Student: The target is an XRE family transcriptional regulator from Campylobacterota: MPSKYTDDSLEEFHRRIGLNVKLAREQKGITQLELSNMLGYKSVSVVSKAELCIERKYFGIDHLYQIAKVLDIDICDLIRTD

The starting design is an antibody Fv: VH: QVQLQESGPGLVAPSQSLSITCTVSGFSLTSYAVNWVRQPPGKGLEWLGMILLNGNTFYNSALKSRLSISKDNSKSQVFLKMNSLHTDDTARYYCARAGPYGMVYWGQGTTVTVSS VL: DIVLTQSPASLSASVGETVTITCRASGNIDDQLAWYQQKQGKSPQLLVYYASSLADGVPSRFSGSGSGTQYSLKINSLQPDDFGSYYCQHEYSLPVTFGGGTKLEIK

Predicted structure:
């Protein structure tokens, strides 16, 4: 019986969000370093890890708000799974 | 087509200031960052700084006290200013735009000679 | 600041040979490394990004590899058009920096 709210389900949700950010950023022609700096970071570490959910690093709600403003897109496009 | 073209003074005396203009076409400065890179004769590439789409600027640590980057989005122009020139600042100066990965589009560069 | 050390500084090779150029970073750059080619009198051109991904239009005889602080560019079956200078550059943090360059000359 599949669990709707297991760690695996939550991990998949975060992977979808990371991919949505990655694709939106790429479509806008913005590097990970440029996005990182516009979010107030000196290095790519937060963005690069969260785009791929490396080491269980994820974008938080505050990140998604700022990213949507930076990329001039609807925040719902970052969260939508389908 | 994406194009960048640098225009500078050619010859400048030491202790004076350098001003170079990068004129861009085929993209908007409100959507893309622009980088400045220089190359002294016979030497390697040196990153000088960048201006982001939102106007934020970042500079080479060793040069930041002498550098200023600005832009005019409506004229599609990015400006590099360097104060207190030395003969070591003689170089070819490039502007370049990144794609989603790396600096994909480069201008031809403009040569600036700092000499008495 | 992250310092990139390229070696060798210069290299002579014949058409058809395979060469490898290395780039060592003073700190971990998490594959955020690009390679640029610059032919005499021309602007740099992007060859590789993310350590191993080829930029559009770059022949597959070019390949990048490495991780952490150690990276390489390999050029298989050198062609006459491949001679020139090569630079690594990191995109991990600001300021970004270039390696010192490698001049690849025809033997």
């Amino acid at each position: 019986m599949p669990s709707k709210y297991t760690d695996d389900s939550l991990e998949e949700f975060h992977r979808r969000i990371g991919l949505n950010v990655k694709l939106a950023r790429e479509q806008k022609g913005i590097t990970q370093l440029e996005l990182s700096n516009m979010l107030g970071y000196k290095s790519v570490s937060v963005v690069s890890k969260a785009e791929l959910c490396i080491e269980r690093k994820y974008f938080g709600i505050d990140h998604l708000y700022q990213i949507a403003k930076v990329l001039d897109i609807d925040i719902c496009d970052l969260i939508r799974t389908d | 087509q994406v194009q960048l073209q640098e225009s500078g003074p050619g010859l400048v005396a030491p202790s004076q200031s350098l001003s170079i203009t990068c004129t861009v076409s085929g993209f908007s400065l409100t959507s893309y960052a622009v980088n400045w890179v220089r190359q002294p004769p016979g030497k390697g590439l040196e990153w000088l700084g960048m201006i982001l789409l939102n106007g934020n600027t970042f500079y080479n640590s060793a040069l930041k006290s002498r550098l200023s980057i600005s832009k005019d989005n409506s004229k599609s122009q990015v400006f590099l200013k360097m104060n207190s020139l030395h003969t070591d600042d003689t170089a070819r100066y490039y502007c370049a735009r990144a794609g989603p990965y790396g600096m994909v589009y480069w201008g031809q560069g403009t040569t600036v000679t700092v000499s008495s | 600041d992250i310092v990139l050390t390229q070696s060798p500084a210069s290299l002579s090779a014949s058409v058809g040979e395979t060469v490898t150029i290395t780039c060592r970073a003073s700190g971990n750059i998490d594959d955020q490394l690009a390679w640029y080619q610059q032919k005499q009198g021309k602007s740099p051109q992007l060859l590789v990004y993310y350590a191993s991904s080829l930029a559009d239009g770059v022949p597959s005889r070019f390949s990048g590899s490495g991780s952490g602080t150690q990276y390489s560019l390999k050029i298989n079956s050198l062609q006459p058009d491949d001679f020139g200078s090569y630079y690594c550059q990191h995109e991990y943090s600001l300021p970004v920096t270039f390696g010192g360059g490698t001049k690849l000359e025809i033997k």

How does it sit?

Tutor: Every structure and binding effect here is computed, not measured. Numbering is sequential along each chain. Heavy-chain Tyr32, Pro100 and Tyr101 cover target Glu26 and Gly29, while heavy-chain Ala33 and CDR-H2 meet target Ile30, Glu34, Asn37 and Met38. Light-chain Tyr92 and Leu94 form backbone-to-backbone hydrogen bonds with target Val44 and Lys42, respectively. Light-chain Gln32 and Tyr50 hydrogen-bond to target Gln32.

Student: Is heavy-chain P100V with light-chain Y92F bad news for binding?

Tutor: Yes, it is predicted to be bad news. Both new residues keep their predecessors' contacts, but heavy-chain Tyr101 stops packing against target Glu26, and light-chain Gln32 loses its hydrogen bond. Removing proline's rigid ring may unsettle CDR-H3, though this candidate cannot separate the edits.

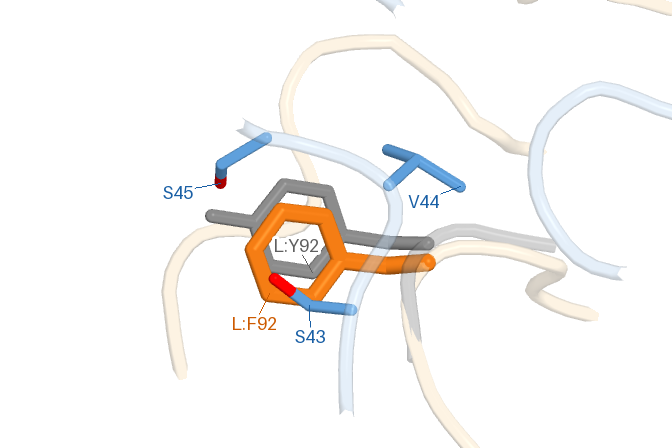
Light-chain Y92F is shown with the old side chain gray, the new one orange, and target Ser43, Val44 and Ser45 blue. Only one of the repeated predictions is pictured each time, with dashes for its possible hydrogen bonds; the text counts only contacts that most of the models share.

Student: If built, would heavy-chain A33V with P100K beat the running best?

Tutor: Probably not; it is expected to fall far short. Heavy-chain Ala33 originally rests on target Glu34, and Pro100 on target Glu26 and Gly29. Larger side chains might crowd these spots, but the candidate cannot be placed reliably, so its contacts are unknown.

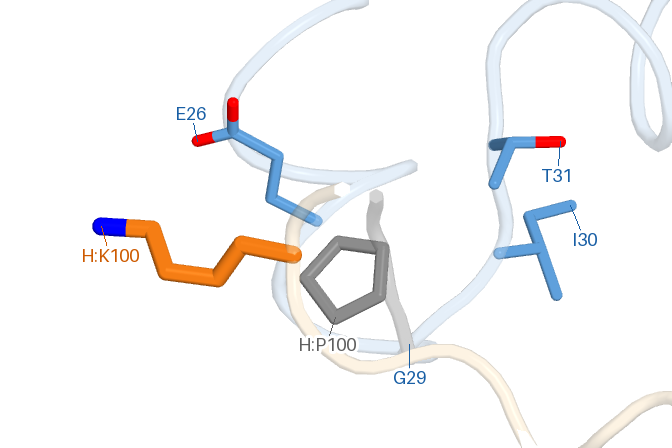
Heavy-chain P100K is shown with target Glu26, Gly29, Ile30 and Thr31.

Student: Assess whether heavy-chain Y32D with light-chain L94I damages binding.

Tutor: It does; predicted binding suffers. The short aspartate only grazes target Gly29, where the tyrosine packs. The isoleucine keeps leucine's backbone bond and its contact with target Leu33 but misses Asn37, perhaps because it branches closer to the backbone. Heavy-chain Met50 also leaves target Glu34.

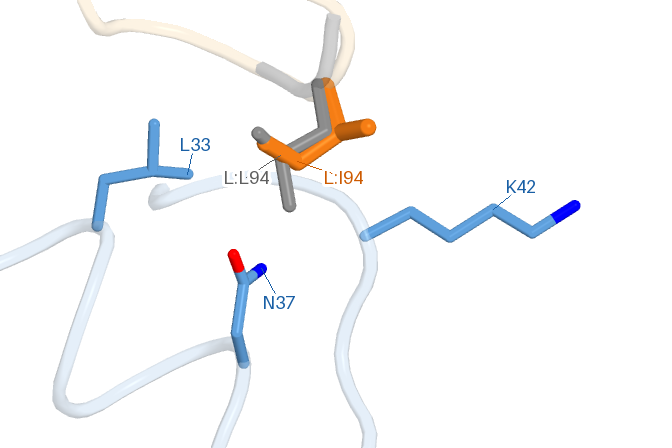
Light-chain L94I is shown with target Leu33, Asn37 and Lys42.

Student: Is heavy-chain M103F a gain or a loss for binding?

Tutor: Seemingly a gain, as modelled, and it becomes the running best. Neither side chain steadily touches the target, so the effect is presumably indirect, perhaps through support of CDR-H3. Heavy-chain Tyr32 gains target Ile30, and heavy-chain Leu52 trades target Glu34 for Asn37, while heavy-chain Met50 and Phe58 lose contacts.

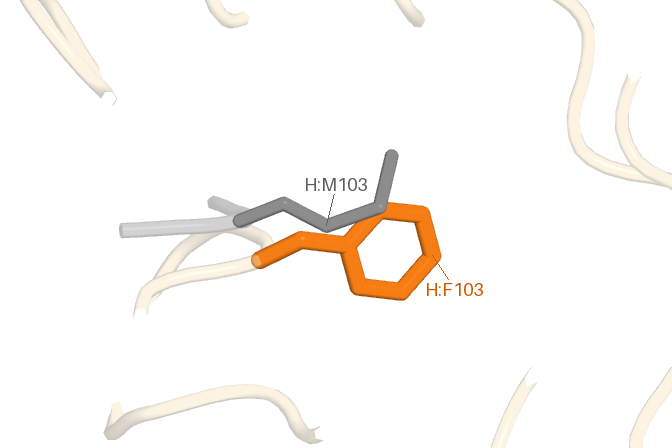
Heavy-chain M103F is shown with no target residue near enough to draw.

Student: Is heavy-chain P100I with light-chain E91Y predicted to bind more strongly?

Tutor: No, it is predicted to bind far more weakly. In the running best, heavy-chain Pro100 hydrogen-bonds through its backbone to target Arg25. Isoleucine loses that bond and the packing on target Gly29, and heavy-chain Tyr32 lets go of target Lys28 and Ile30. Light-chain position 91 only skims the target with either residue.

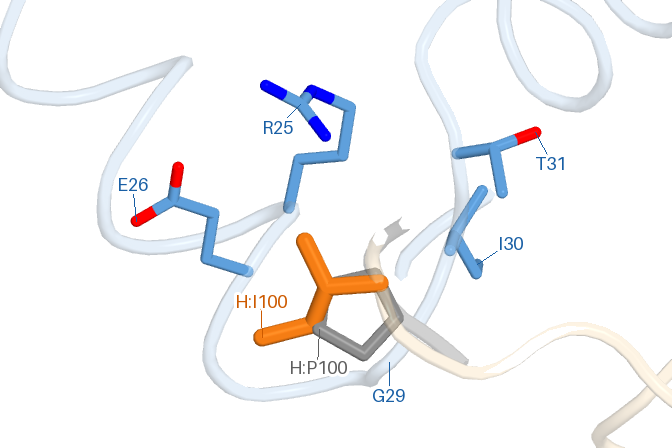
Heavy-chain P100I is shown with target Arg25, Glu26 and Gly29.

Student: Would heavy-chain Y101F with light-chain S93R be expected to bind less well than the running best?

Tutor: Yes, it is predicted to bind much less well. Heavy-chain Tyr101 hydrogen-bonds to target Arg25 and Glu26. Phenylalanine still lies against that glutamate but makes neither bond, suggesting that the hydroxyl matters on this charged patch. The new arginine meets target Ser43 as serine does, though it may share the blame.

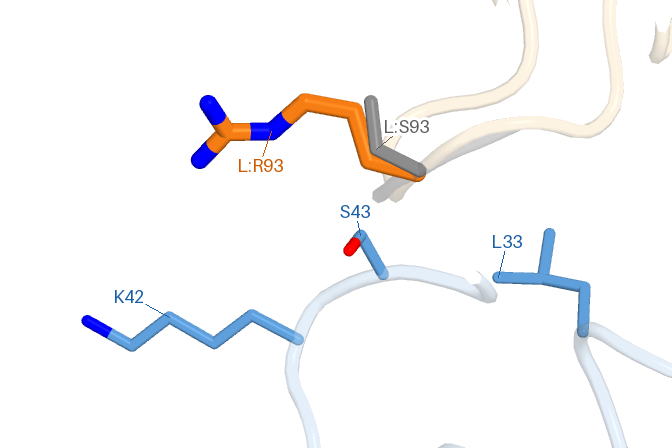
Light-chain S93R is shown with target Leu33, Lys42 and Ser43.

Student: Is heavy-chain Y32W with light-chain Y92D bad news?

Tutor: Yes, very bad news for predicted binding. Tryptophan stays against target Lys28 and Gly29 but loses tyrosine's hydrogen bond to the Lys28 backbone and its contact with Ile30. Aspartate keeps the backbone bond to target Val44 but no longer packs against Ser43 or Val44. A small charged group probably covers valine poorly.

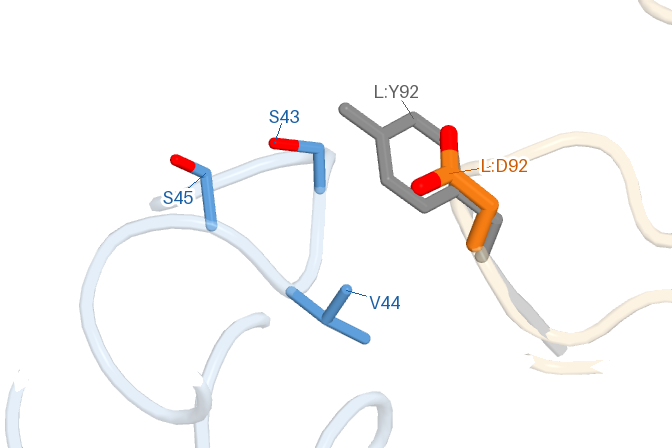
Light-chain Y92D is shown with target Ser43, Val44 and Ser45.

Student: Would heavy-chain N35R with Y101E, if built, beat the running best?

Tutor: Probably not; its computed binding falls far short. The glutamate keeps none of tyrosine's contacts, possibly because target Glu26 repels it, and heavy-chain Pro100 loses its packing too. The arginine merely brushes target Thr31 and Glu34, adding little over asparagine.

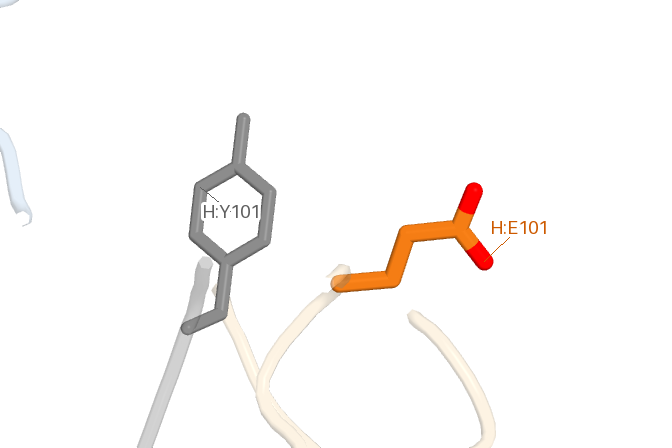
Heavy-chain Y101E is shown with the old binder laid onto the new pose and no target residue near enough to draw.

Student: Assess whether heavy-chain A98N with P100H damages binding.

Tutor: It does; modelled binding suffers greatly. Heavy-chain Ala98 lightly touches target Gly29, Thr31 and Glu34, near the proline's site. Two larger, polar residues may not fit there, but no dependable structure emerges to support that guess.

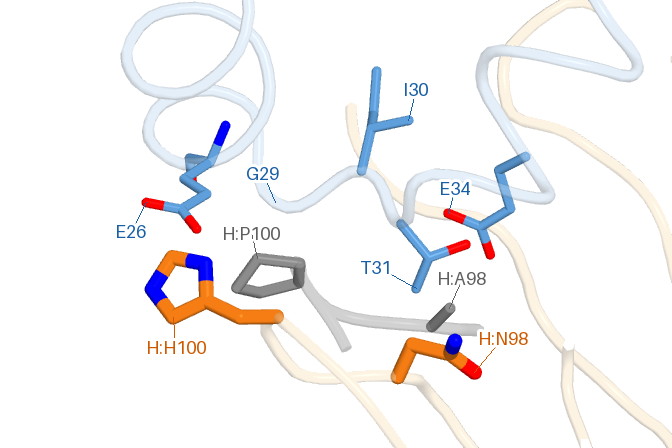
Heavy-chain A98N and P100H are shown with target Glu26, Gly29, Thr31 and Glu34.

Student: Is heavy-chain G99S with Y101R a gain or a loss?

Tutor: A large loss, by prediction. Arginine might seem a natural partner for target Glu26, yet it finds no stable contact, and tyrosine's hydrogen bonds vanish. Serine, like glycine, hardly touches the target. Heavy-chain Tyr32 also loses target Lys28 and Ile30, and new CDR-H2 contacts apparently cannot compensate.

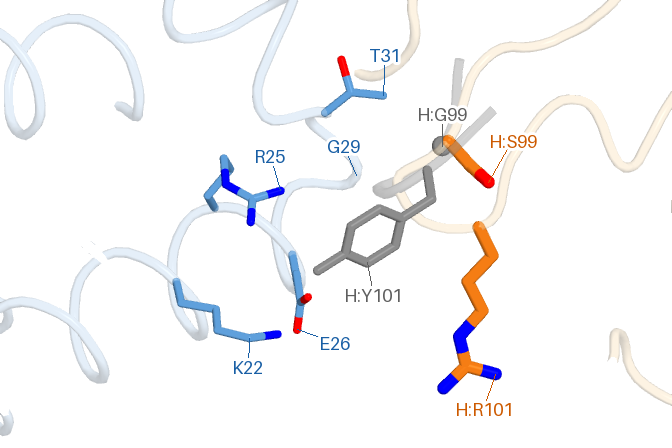
Heavy-chain G99S and Y101R are shown with target Arg25, Glu26, Gly29 and Thr31.

Student: Is heavy-chain Y32H with light-chain Y92I predicted to bind more strongly?

Tutor: Yes, stronger binding is predicted, and both edits join the running best. Histidine gives up tyrosine's packing but preserves the hydrogen bond to the target Lys28 backbone. Isoleucine loses target Ser43 while keeping both the backbone bond and nonpolar contact with Val44. That suggests why the edits are tolerated, but the contacts don't explain the gain.

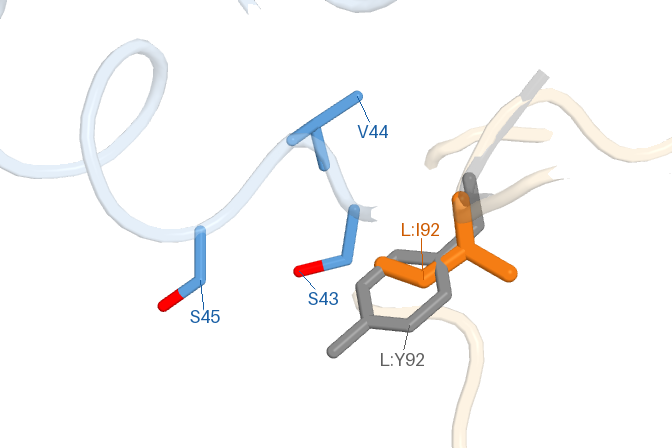
Light-chain Y92I is shown with target Ser43, Val44 and Ser45.

Student: Would one expect heavy-chain H32L with N54M to bind less well than the running best?

Tutor: Yes, it is expected to bind far less well. Leucine rests on target Gly29, but its side chain cannot hydrogen-bond, and the link to target Lys28 disappears. Methionine keeps asparagine's contact with target Met38 and also reaches Val70. The extra nonpolar contact seemingly cannot replace the lost bond, although either edit could be harmful.

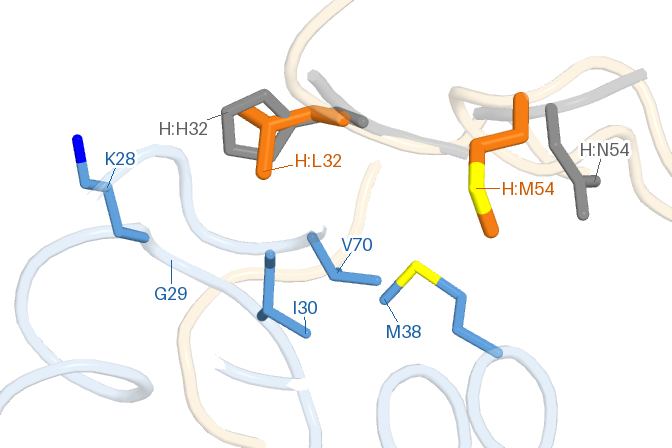
Heavy-chain H32L and N54M are shown with target Lys28, Gly29, Met38 and Val70.

Student: Is light-chain I92F with L94P bad news for binding?

Tutor: No, the prediction is good news, and this candidate becomes the running best. Phenylalanine holds target Val44 as isoleucine does and adds Ser43. Proline, lacking an amide hydrogen, gives up leucine's backbone bond to target Lys42, but nestles against Leu33 and Lys42 as well as Asn37. Light-chain Ser93, heavy-chain His32 and heavy-chain Phe58 gain target Lys42, Ile30 and Asn37, respectively. The broader packing plausibly outweighs the lost bond.

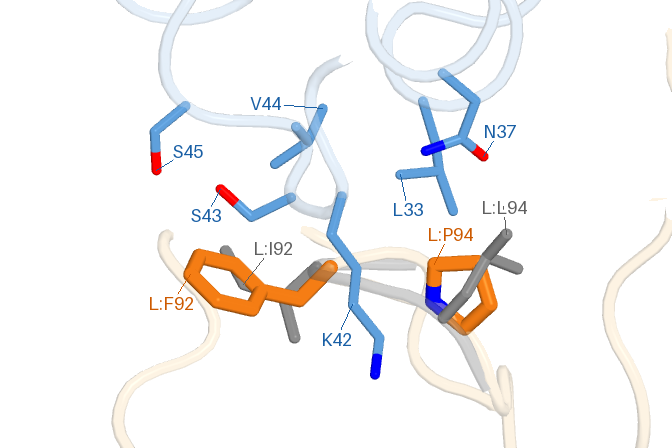
Light-chain I92F and L94P are shown with target Leu33, Asn37, Lys42, Ser43 and Val44.

Student: Assuming heavy-chain L53P with G99L were built, would it beat the running best?

Tutor: Probably not; it is predicted to fall short. Heavy-chain position 53 meets target Met38 either way, and position 99 remains marginal. However, heavy-chain Pro100 loses its backbone bond to target Arg25, so replacing the flexible glycine next door may distort the loop.

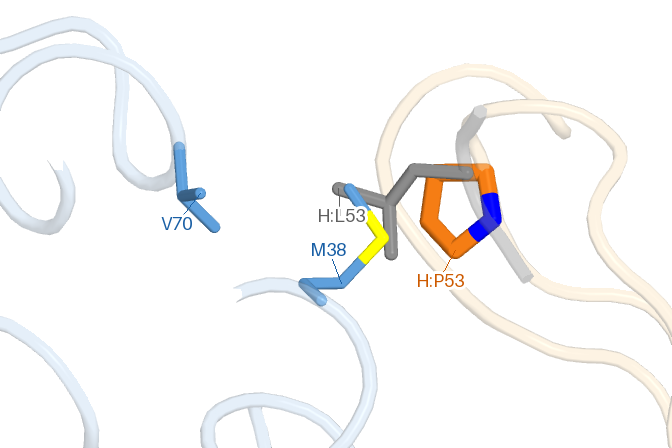
Heavy-chain L53P is shown with target Met38 and Val70.

Student: Assess whether heavy-chain N54L with P100A damages binding.

Tutor: It does; computed binding suffers. Leucine loses asparagine's contact with target Met38. Alanine keeps proline's contacts with target Arg25 and Glu26, but heavy-chain His32 and Ala33 slip off target Ile30 and Glu34. Either edit could cause that loosening.

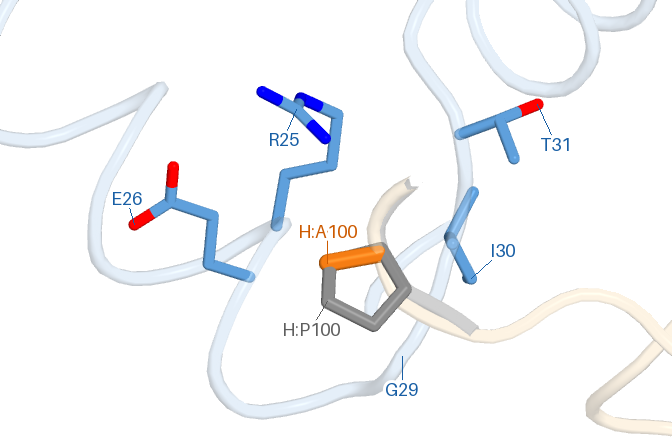
Heavy-chain P100A is shown with target Arg25, Glu26 and Gly29.

Student: Which design is best overall?

Tutor: The one carrying heavy-chain Y32H and M103F with light-chain Y92F and L94P. It is predicted to bind far better than the start, with a confidently modelled interface: VH: QVQLQESGPGLVAPSQSLSITCTVSGFSLTSHAVNWVRQPPGKGLEWLGMILLNGNTFYNSALKSRLSISKDNSKSQVFLKMNSLHTDDTARYYCARAGPYGFVYWGQGTTVTVSS VL: DIVLTQSPASLSASVGETVTITCRASGNIDDQLAWYQQKQGKSPQLLVYYASSLADGVPSRFSGSGSGTQYSLKINSLQPDDFGSYYCQHEFSPPVTFGGGTKLEIK

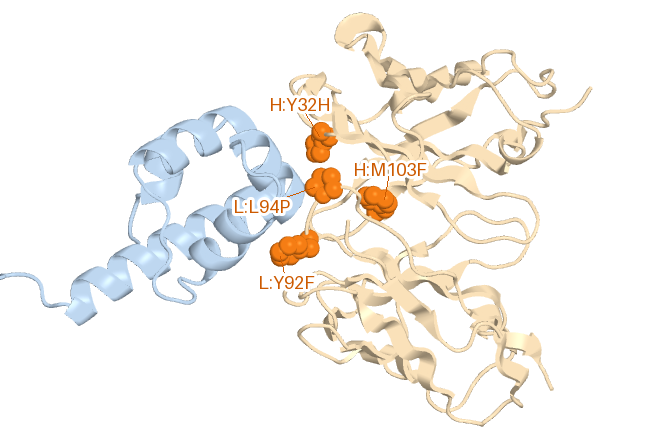
The whole final complex is shown with the target pale blue, the binder pale orange, and side chains that differ from the start as orange spheres.

Student: What does this target want from a binder?

Tutor: The predictions favor heavy-chain Pro100 and Tyr101 against target Arg25 and Glu26, and a heavy-chain residue 32 that hydrogen-bonds to the target Lys28 backbone, as histidine or tyrosine can. They favor heavy-chain Phe103 behind the interface, with Ala33 and CDR-H2 left to cover target Glu34, Asn37 and Met38. They also favor a hydrophobic light-chain residue 92, such as phenylalanine, over target Ser43 and Val44, together with light-chain Pro94 against target Leu33, Asn37 and Lys42.

They disfavor replacing heavy-chain residues 98 to 101, putting aspartate, tryptophan or leucine at heavy-chain 32, and putting aspartate at light-chain 92. Only heavy-chain M103F appears alone, so the other preferences are inferred from paired edits.